The target is the putative ATP-dependent RNA helicase TDRD12 of Bombyx mori, in a sequence that may be a single domain: LSKPKICWSQNKNTVKLKILIAGIEDYKLKIEDRAVAFSANHCDVEYGFKLELYGVVDVNKSRHSNKGQYVLVTMTKLMCRNWLALT

The starting binder is an antibody Fv: VH: QVQLVQSGAEVKKPGASVKVSCKAFGYTFTGYYMHWVRQAPGQGLEWVGWINPYSGYTKYAQKFQGRVTMTRDTSISTAYMELSRLRSDDTAVYYCARWDDDWDFGAFDIWGQGTMVTVSS VL: DIQMTQSPSSVSASVGDRVTIACRASQDISSYLNWYQQRPGKAPQLLIYAASSLQSGVPSRFSGSGSGTDFTLTINSLQPEDFATYYCQQYDSFPYTFGGGTKLEIK

Predicted complex (target, then binder):
Amino acid sequence: LSKPKICWSQNKNTVKLKILIAGIEDYKLKIEDRAVAFSANHCDVEYGFKLELYGVVDVNKSRHSNKGQYVLVTMTKLMCRNWLALT
Amino acid sequence: QVQLVQSGAEVKKPGASVKVSCKAFGYTFTGYYMHWVRQAPGQGLEWVGWINPYSGYTKYAQKFQGRVTMTRDTSISTAYMELSRLRSDDTAVYYCARWDDDWDFGAFDIWGQGTMVTVSS
Amino acid sequence: DIQMTQSPSSVSASVGDRVTIACRASQDISSYLNWYQQRPGKAPQLLIYAASSLQSGVPSRFSGSGSGTDFTLTINSLQPEDFATYYCQQYDSFPYTFGGGTKLEIK
Repeated sequence: LSKPKICWSQNKNTVKLKILIAGIEDYKLKIEDRAVAFSANHCDVEYGFKLELYGVVDVNKSRHSNKGQYVLVTMTKLMCRNWLALT
Repeated sequence: QVQLVQSGAEVKKPGASVKVSCKAFGYTFTGYYMHWVRQAPGQGLEWVGWINPYSGYTKYAQKFQGRVTMTRDTSISTAYMELSRLRSDDTAVYYCARWDDDWDFGAFDIWGQGTMVTVSS
Repeated sequence: DIQMTQSPSSVSASVGDRVTIACRASQDISSYLNWYQQRPGKAPQLLIYAASSLQSGVPSRFSGSGSGTDFTLTINSLQPEDFATYYCQQYDSFPYTFGGGTKLEIK
């Protein structure tokens, strides 16, 4: 599996993850309490990763969408404080 | 001054092709995605597609797939949109627009003046 | 595709009035919503990005609000130059889509 480039940012309430694949048609994304998993087949390349997150997220208040130039994952933190790292 | 200047109006017959140009001024052309949006007379706005001017990568709205080609020439900071097998319902003003992106927010902050394409017998 | 529904389709108002234009998304788009103004015969111009952030150079009588599915554009103290059609546009999910527009006519 190829790992796509990712970048991330946060505030005290949220963590946002960009998965830098432009023009993707389909993908699968699963958010768990302390993990996020991604997979896609794009331009005949299989992409995938699983990240073990630094902190705990509220799955029910987390979302993702294909924004065209990238896939955005927005995760609501269970505890409102800054993480020292993504993972 | 940042601006986008488009080629002039075109009148075409059904079945023909049209190529519209969009020249960028006052900013780094390859640093922003260029989009094309059209507007039929008296109607709303419809997204046609984008091009990444740095790489040349394109993505088109499904209804235009197979009929539209977007290209660019970075040496003259110009984007192009070519639409083939024209039909009367392709009559519209075609705009190029720069997508200005700030992390997860973005908008069409600069638009060309529009190019009227009329398709009639 | 996310459908954007604007209401009303047109409105007639007097100079000095307060006008509110609604935009509804077919699904949650967070705050990924822009507003554009299009004066007759002109290209659209960006007014509001990120649902509520005023673009540079736009008069403060324009404001935007909302998140999720329901958004509004408000024009306080309507001026003659505000005669135009207004479009909302979502960019939460590709492909980007526009509302059908609201035509504002000044009496």

Binder residues carry the prefix H: or L: for the heavy or light chain, and target residues have no prefix. Numbering runs sequentially along each chain shown. The structures are generated by a model and the effects on binding are predicted from them, so neither comes from measurement.

The site centers on the target's R63 to Y70, a strand running into a loop. The light chain follows this stretch: L:D92 forms a salt bridge with R63 and hydrogen bonds to S65, L:F94 pairs backbone to backbone with N66, L:Y91 and L:Y96 hydrogen bond to K67, and L:Y32 rests against K67 and L72. In the heavy chain, H:Y33 and H:W50 meet Q69, while H:Y57 and H:K59 reach a neighboring loop bearing A22, G23 and E25. From CDR-H3, H:W103 lies across strand residues C7, W8, S9, K16 and K18, and H:D104 pairs with K16. Each trial edits the parent sequence, meaning the best design so far, and is compared with it.

Trial 1 makes H:Y54N/H:G106N, which seems not to matter for predicted binding. Position H:54 in CDR-H2 has no lasting contact with the target as either residue, and the new H:N106 in CDR-H3 only grazes Y70. Elsewhere, H:D101 engages K18 and Y70, but H:K59 and H:W103 lose their hydrogen bonds to G23 and K18, respectively. These changes may offset each other. The starting design remains the parent sequence.

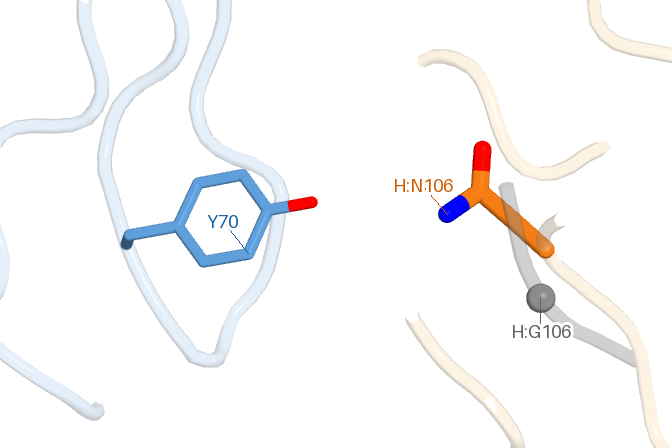
H:G106N beside target Y70, with the old residue in gray, the new side chain in orange and the target in blue. The close-ups each come from a single predicted structure, whose polar contacts are dashed; the description keeps to bonds found in a majority of the models.

The thing to know about H:Y54N/H:Y57W, in trial 2, is that it probably weakens the modelled interaction. H:Y57 in CDR-H2 lies against A22 and G23 and hydrogen bonds to the A22 backbone. Tryptophan gives up these contacts and settles against C43, and H:K59 loses its hydrogen bond to G23. A larger ring without the hydroxyl plausibly suits this loop less well, although the accompanying edit, still out of contact, prevents a firm assignment. Neither edit is kept.

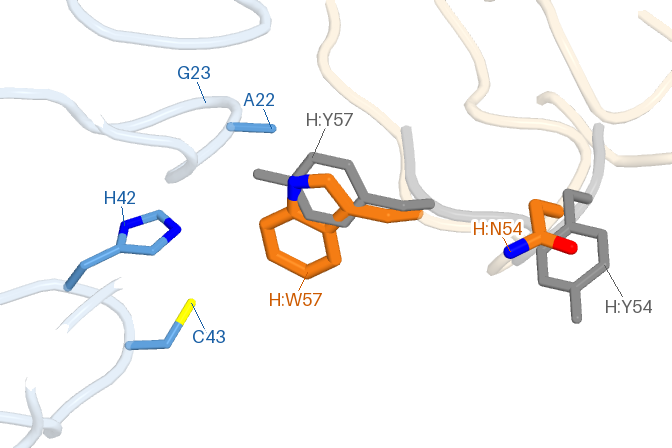
H:Y57W and H:Y54N with target A22, G23, H42 and C43.

In trial 3, H:Y33W/H:S55E/H:D101E is a predicted gain for binding. In CDR-H1, H:Y33 touches only Q69, whereas tryptophan spans A22 and Q69 and hydrogen bonds to the latter. In CDR-H3, H:D101 hardly reaches Q69 and Y70, but glutamate, longer by a methylene, lies against Y70 and hydrogen bonds to it. H:55 has no stable contact before or after. Better reach at H:33 and H:101 is a reasonable explanation, though no edit is tested alone. All three enter the parent sequence.

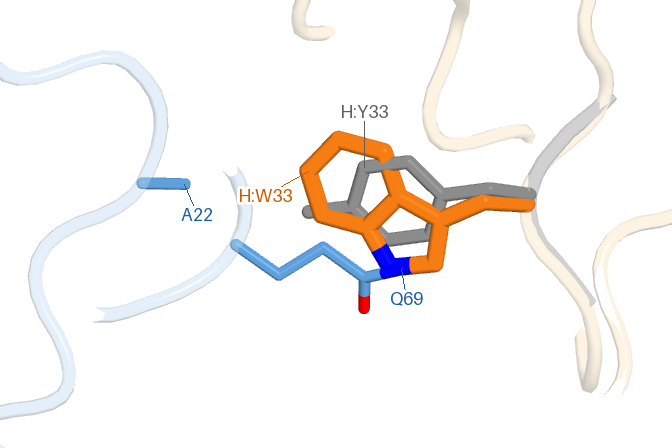
H:Y33W with target A22 and Q69.

Trial 4 makes L:A51S, which seems to hurt predicted binding. Neither alanine nor serine at this CDR-L2 position holds a contact with the target. Farther away, the hydrogen bonds from H:W33 to Q69 and from the H:W103 backbone to K18 disappear, while new packing appears at R63, K67 and L72. The contacts do not show how the added hydroxyl would cause this. The edit is dropped.

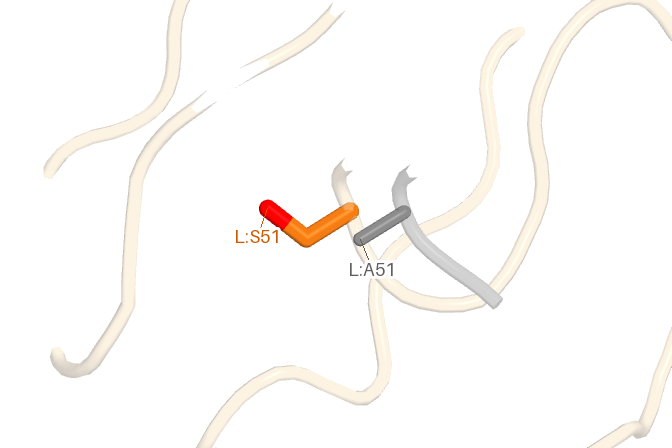
L:A51S, with no target residue near enough to draw.

Trial 5 introduces H:D104L/L:S93L, and the pair weakens the computed interaction with the target. Leucine at H:104 touches K16 and L72 but cannot replace the aspartate's salt bridge to K16. In CDR-L3, L:S93 only brushes S65 and N66, and leucine makes fuller contact with N66. Hydrogen bonds from H:W33 and H:K59 are also lost. Removing the charged partner of a lysine is a likely cost, although the two edits are not separated. The parent sequence stands.

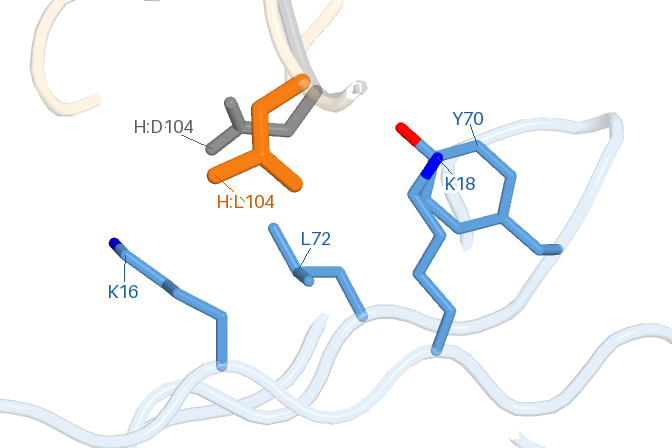
H:D104L with target K16, K18, Y70 and L72.

In trial 6, L:D28E/L:S93W is a slight gain for predicted binding. At L:28 in CDR-L1, glutamate keeps the backbone hydrogen bond to R63 but lacks the salt bridge that aspartate makes in the parent sequence. Tryptophan at L:93 covers S65 and N66, which serine scarcely reaches. Because L:28 gains no contact, the broad indole ring is the more plausible source of the improvement. Both edits are carried forward.

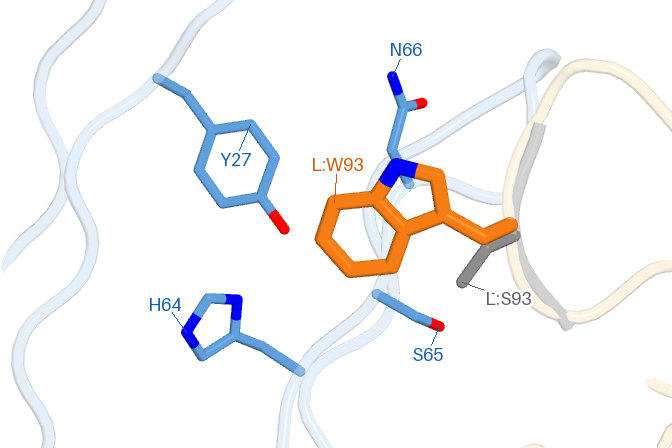
L:S93W with target Y27, H64, S65 and N66.

Trial 7 makes H:I110V/L:A51S, which appears to make no difference to modelled binding. H:110, at the end of CDR-H3, and L:51 both lack a persistent target contact before and after. L:W93 picks up a contact with Y27 and L:E28 loses its hydrogen bond to R63, with no evident net effect. The parent sequence is unchanged.

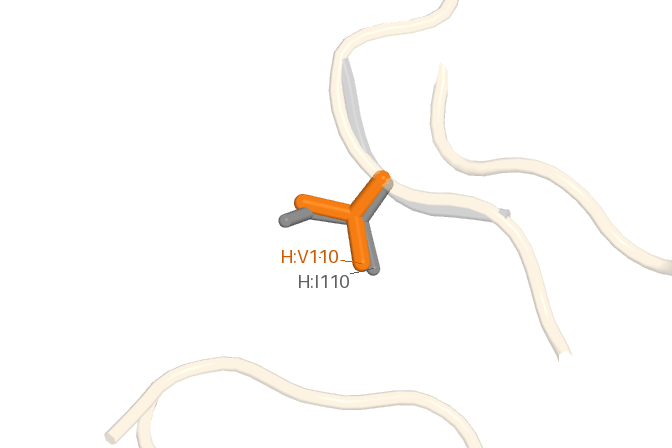
H:I110V, with no target residue within drawing distance.

The thing to know about L:A51S, made alone in trial 8, is that it leaves the predicted interaction much as it is. The serine again stays clear of the target, while H:W50 shifts from G68 and Q69 toward A22 and G23. The same edit is unfavorable in trial 4, so its computed effect may depend on the surrounding sequence or on variation between modelled structures. It is not retained.

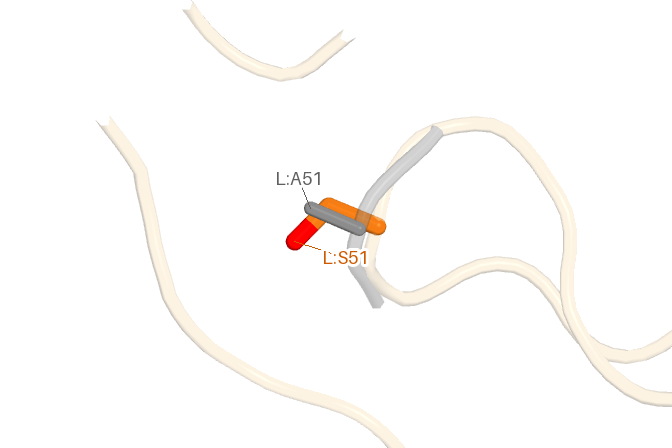
The L:A51S position, too far from the target for any of its residues to be drawn.

In trial 9, H:W99Y is binding-neutral in the prediction. This CDR-H3 residue only skims Q69, whether tryptophan or tyrosine, so the smaller aromatic ring presumably has little direct contact to lose. Elsewhere, H:Y57 gains a hydrogen bond to A22, while those to K18 from H:W103 and to R63 from L:E28 lapse. The parent sequence keeps its tryptophan.

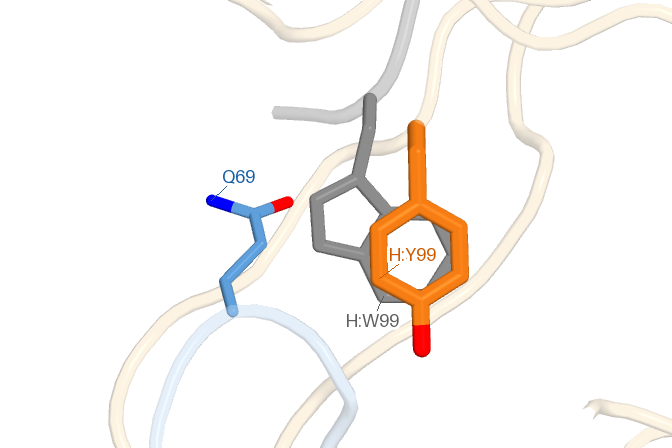
H:W99Y with target Q69.

Trial 10 makes H:Y32H, which seems not to affect computed binding. Unlike its CDR-H1 neighbor H:W33, this residue has no settled contact with the target as either tyrosine or histidine, which may be why the exchange is tolerated. Adjacent positions in a loop can play very different parts in an interface. The edit is set aside.

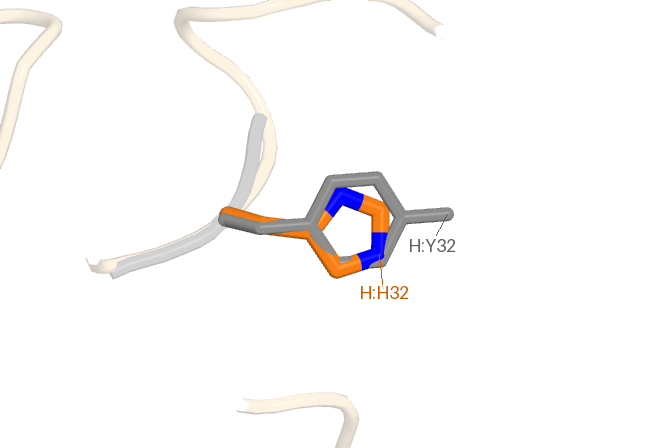
H:Y32H, with no target residue close enough to show.

Trial 11 introduces H:Y54N alone, and it slightly strengthens the predicted interaction. Asparagine, like the tyrosine it replaces, makes no sustained target contact, but nearby H:Y57 regains its hydrogen bond to the A22 backbone. An indirect effect on the shape of CDR-H2 is possible. In trials 1 and 2, the companion edits or the different parent sequence may hide so small a benefit. The edit joins the parent sequence.

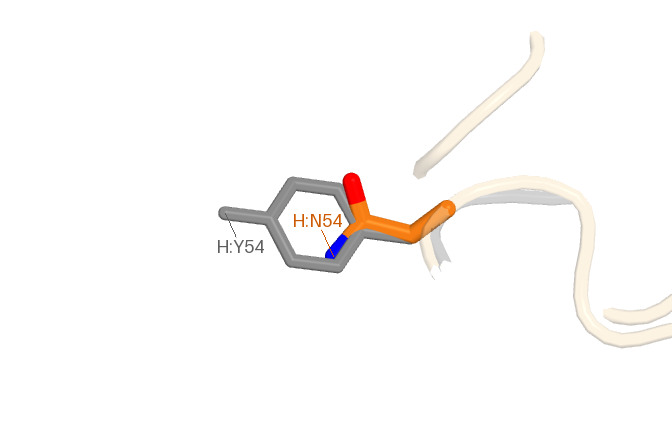
H:Y54N, with no target residue near enough to appear.

In trial 12, H:I110V/L:E28D/L:A51S is predicted to be binding-neutral. H:110 and L:51 stay out of contact, and aspartate at L:28 makes the same backbone hydrogen bond to R63 as glutamate. A bond made through the main chain need not depend on side-chain length. Since the other two edits are also neutral in trial 7, either acid appears to serve, which supports the inference that L:W93 accounts for the gain in trial 6. None of these edits is adopted.

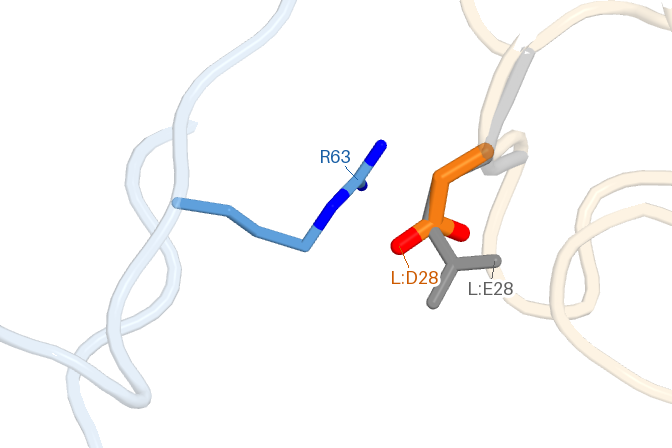
L:E28D with target R63.

Trial 13 makes H:K59N, which seems to hurt modelled binding. The CDR-H2 lysine lies along G23, hydrogen bonds to its backbone and forms a salt bridge with E25. Asparagine, shorter and uncharged, retains only a faint contact with G23. H:W33 and H:Y57 also lose their hold on A22, suggesting that the lysine helps seat this whole target loop against the heavy chain. The parent sequence keeps H:K59.

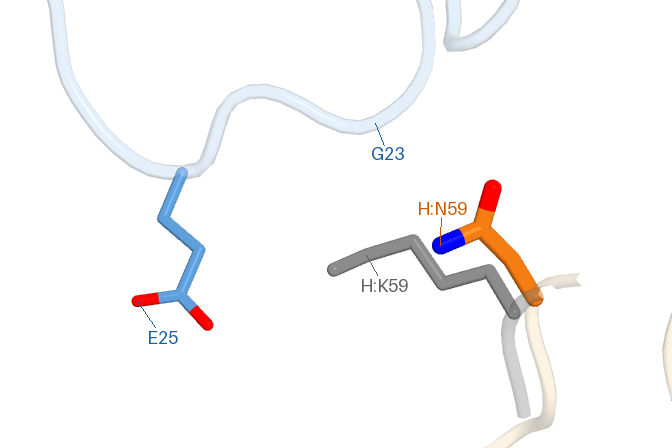
H:K59N with target G23 and E25.

The thing to know about H:W103F/L:Y32I, in trial 14, is that it greatly weakens the predicted interaction. In the parent sequence, H:W103 covers C7, W8, S9, K16 and K18 while its backbone hydrogen bonds to K18 and Y70, and L:Y32 in CDR-L1 rests on K67 and L72. The edited binder cannot be placed reliably on the target, so its contacts are unknown. Shrinking both aromatic side chains may remove too much fitted surface, but the loss cannot be assigned to either alone. Both edits are discarded.

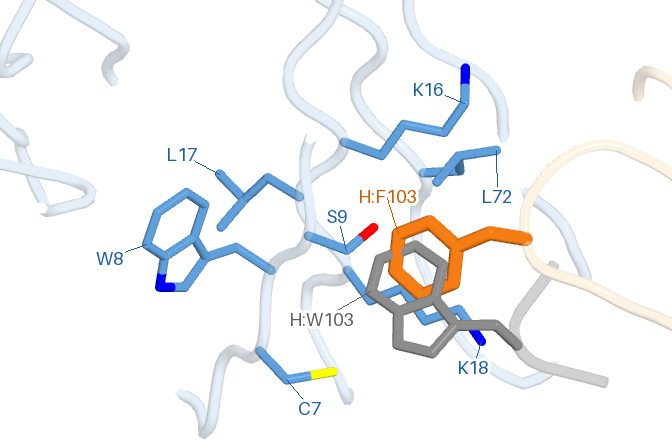
H:W103F with target C7, W8, S9, K16, L17, K18 and L72.

The best design overall is the parent sequence established in trial 11: VH: QVQLVQSGAEVKKPGASVKVSCKAFGYTFTGYWMHWVRQAPGQGLEWVGWINPNEGYTKYAQKFQGRVTMTRDTSISTAYMELSRLRSDDTAVYYCARWDEDWDFGAFDIWGQGTMVTVSS VL: DIQMTQSPSSVSASVGDRVTIACRASQEISSYLNWYQQRPGKAPQLLIYAASSLQSGVPSRFSGSGSGTDFTLTINSLQPEDFATYYCQQYDWFPYTFGGGTKLEIK

It carries H:Y33W/H:Y54N/H:S55E/H:D101E/L:D28E/L:S93W. Its interface is modelled with confidence, and it is predicted to bind far better than the starting design.

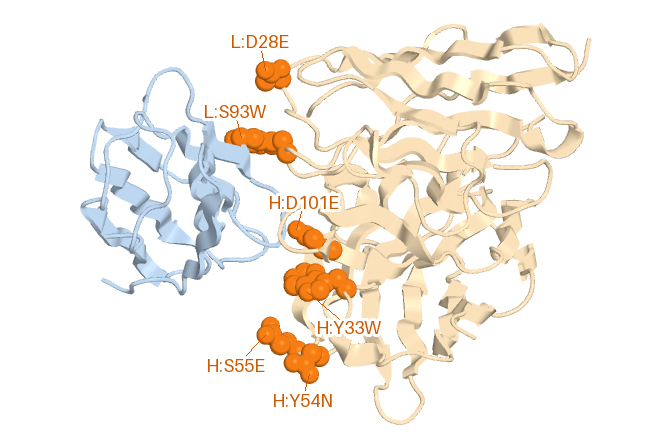
The whole final complex, with the target in pale blue, the binder in pale orange and the side chains that differ from the start as orange spheres.

Against this target, the predictions favor broad aromatic side chains combined with well-placed charges. The favored aromatics are H:W103 on the strands around W8 and K18, L:Y32 against K67 and L72, H:W33 between A22 and Q69, and L:W93 over S65 and N66, with tyrosine probably preferred at H:57 for its bond to the A22 backbone. Each of these preferences is inferred from combined edits. The clearest single preference is a long, positive side chain at H:59, where lysine reaches G23 and E25. The favored designs also place an acid at H:104 opposite K16 and glutamate at H:101 against Y70. H:W50, L:Y91, L:D92, L:F94 and L:Y96 hold the stretch from R63 to Q69, although no trial tests replacements for them.

The predictions argue against removing the charge at H:59, and probably at H:104, and against shrinking H:W103 and L:Y32 together. Edits at positions that do not touch the target offer little where they can be judged separately: asparagine at H:54 is slightly favored, whereas serine at L:51 is neutral at best.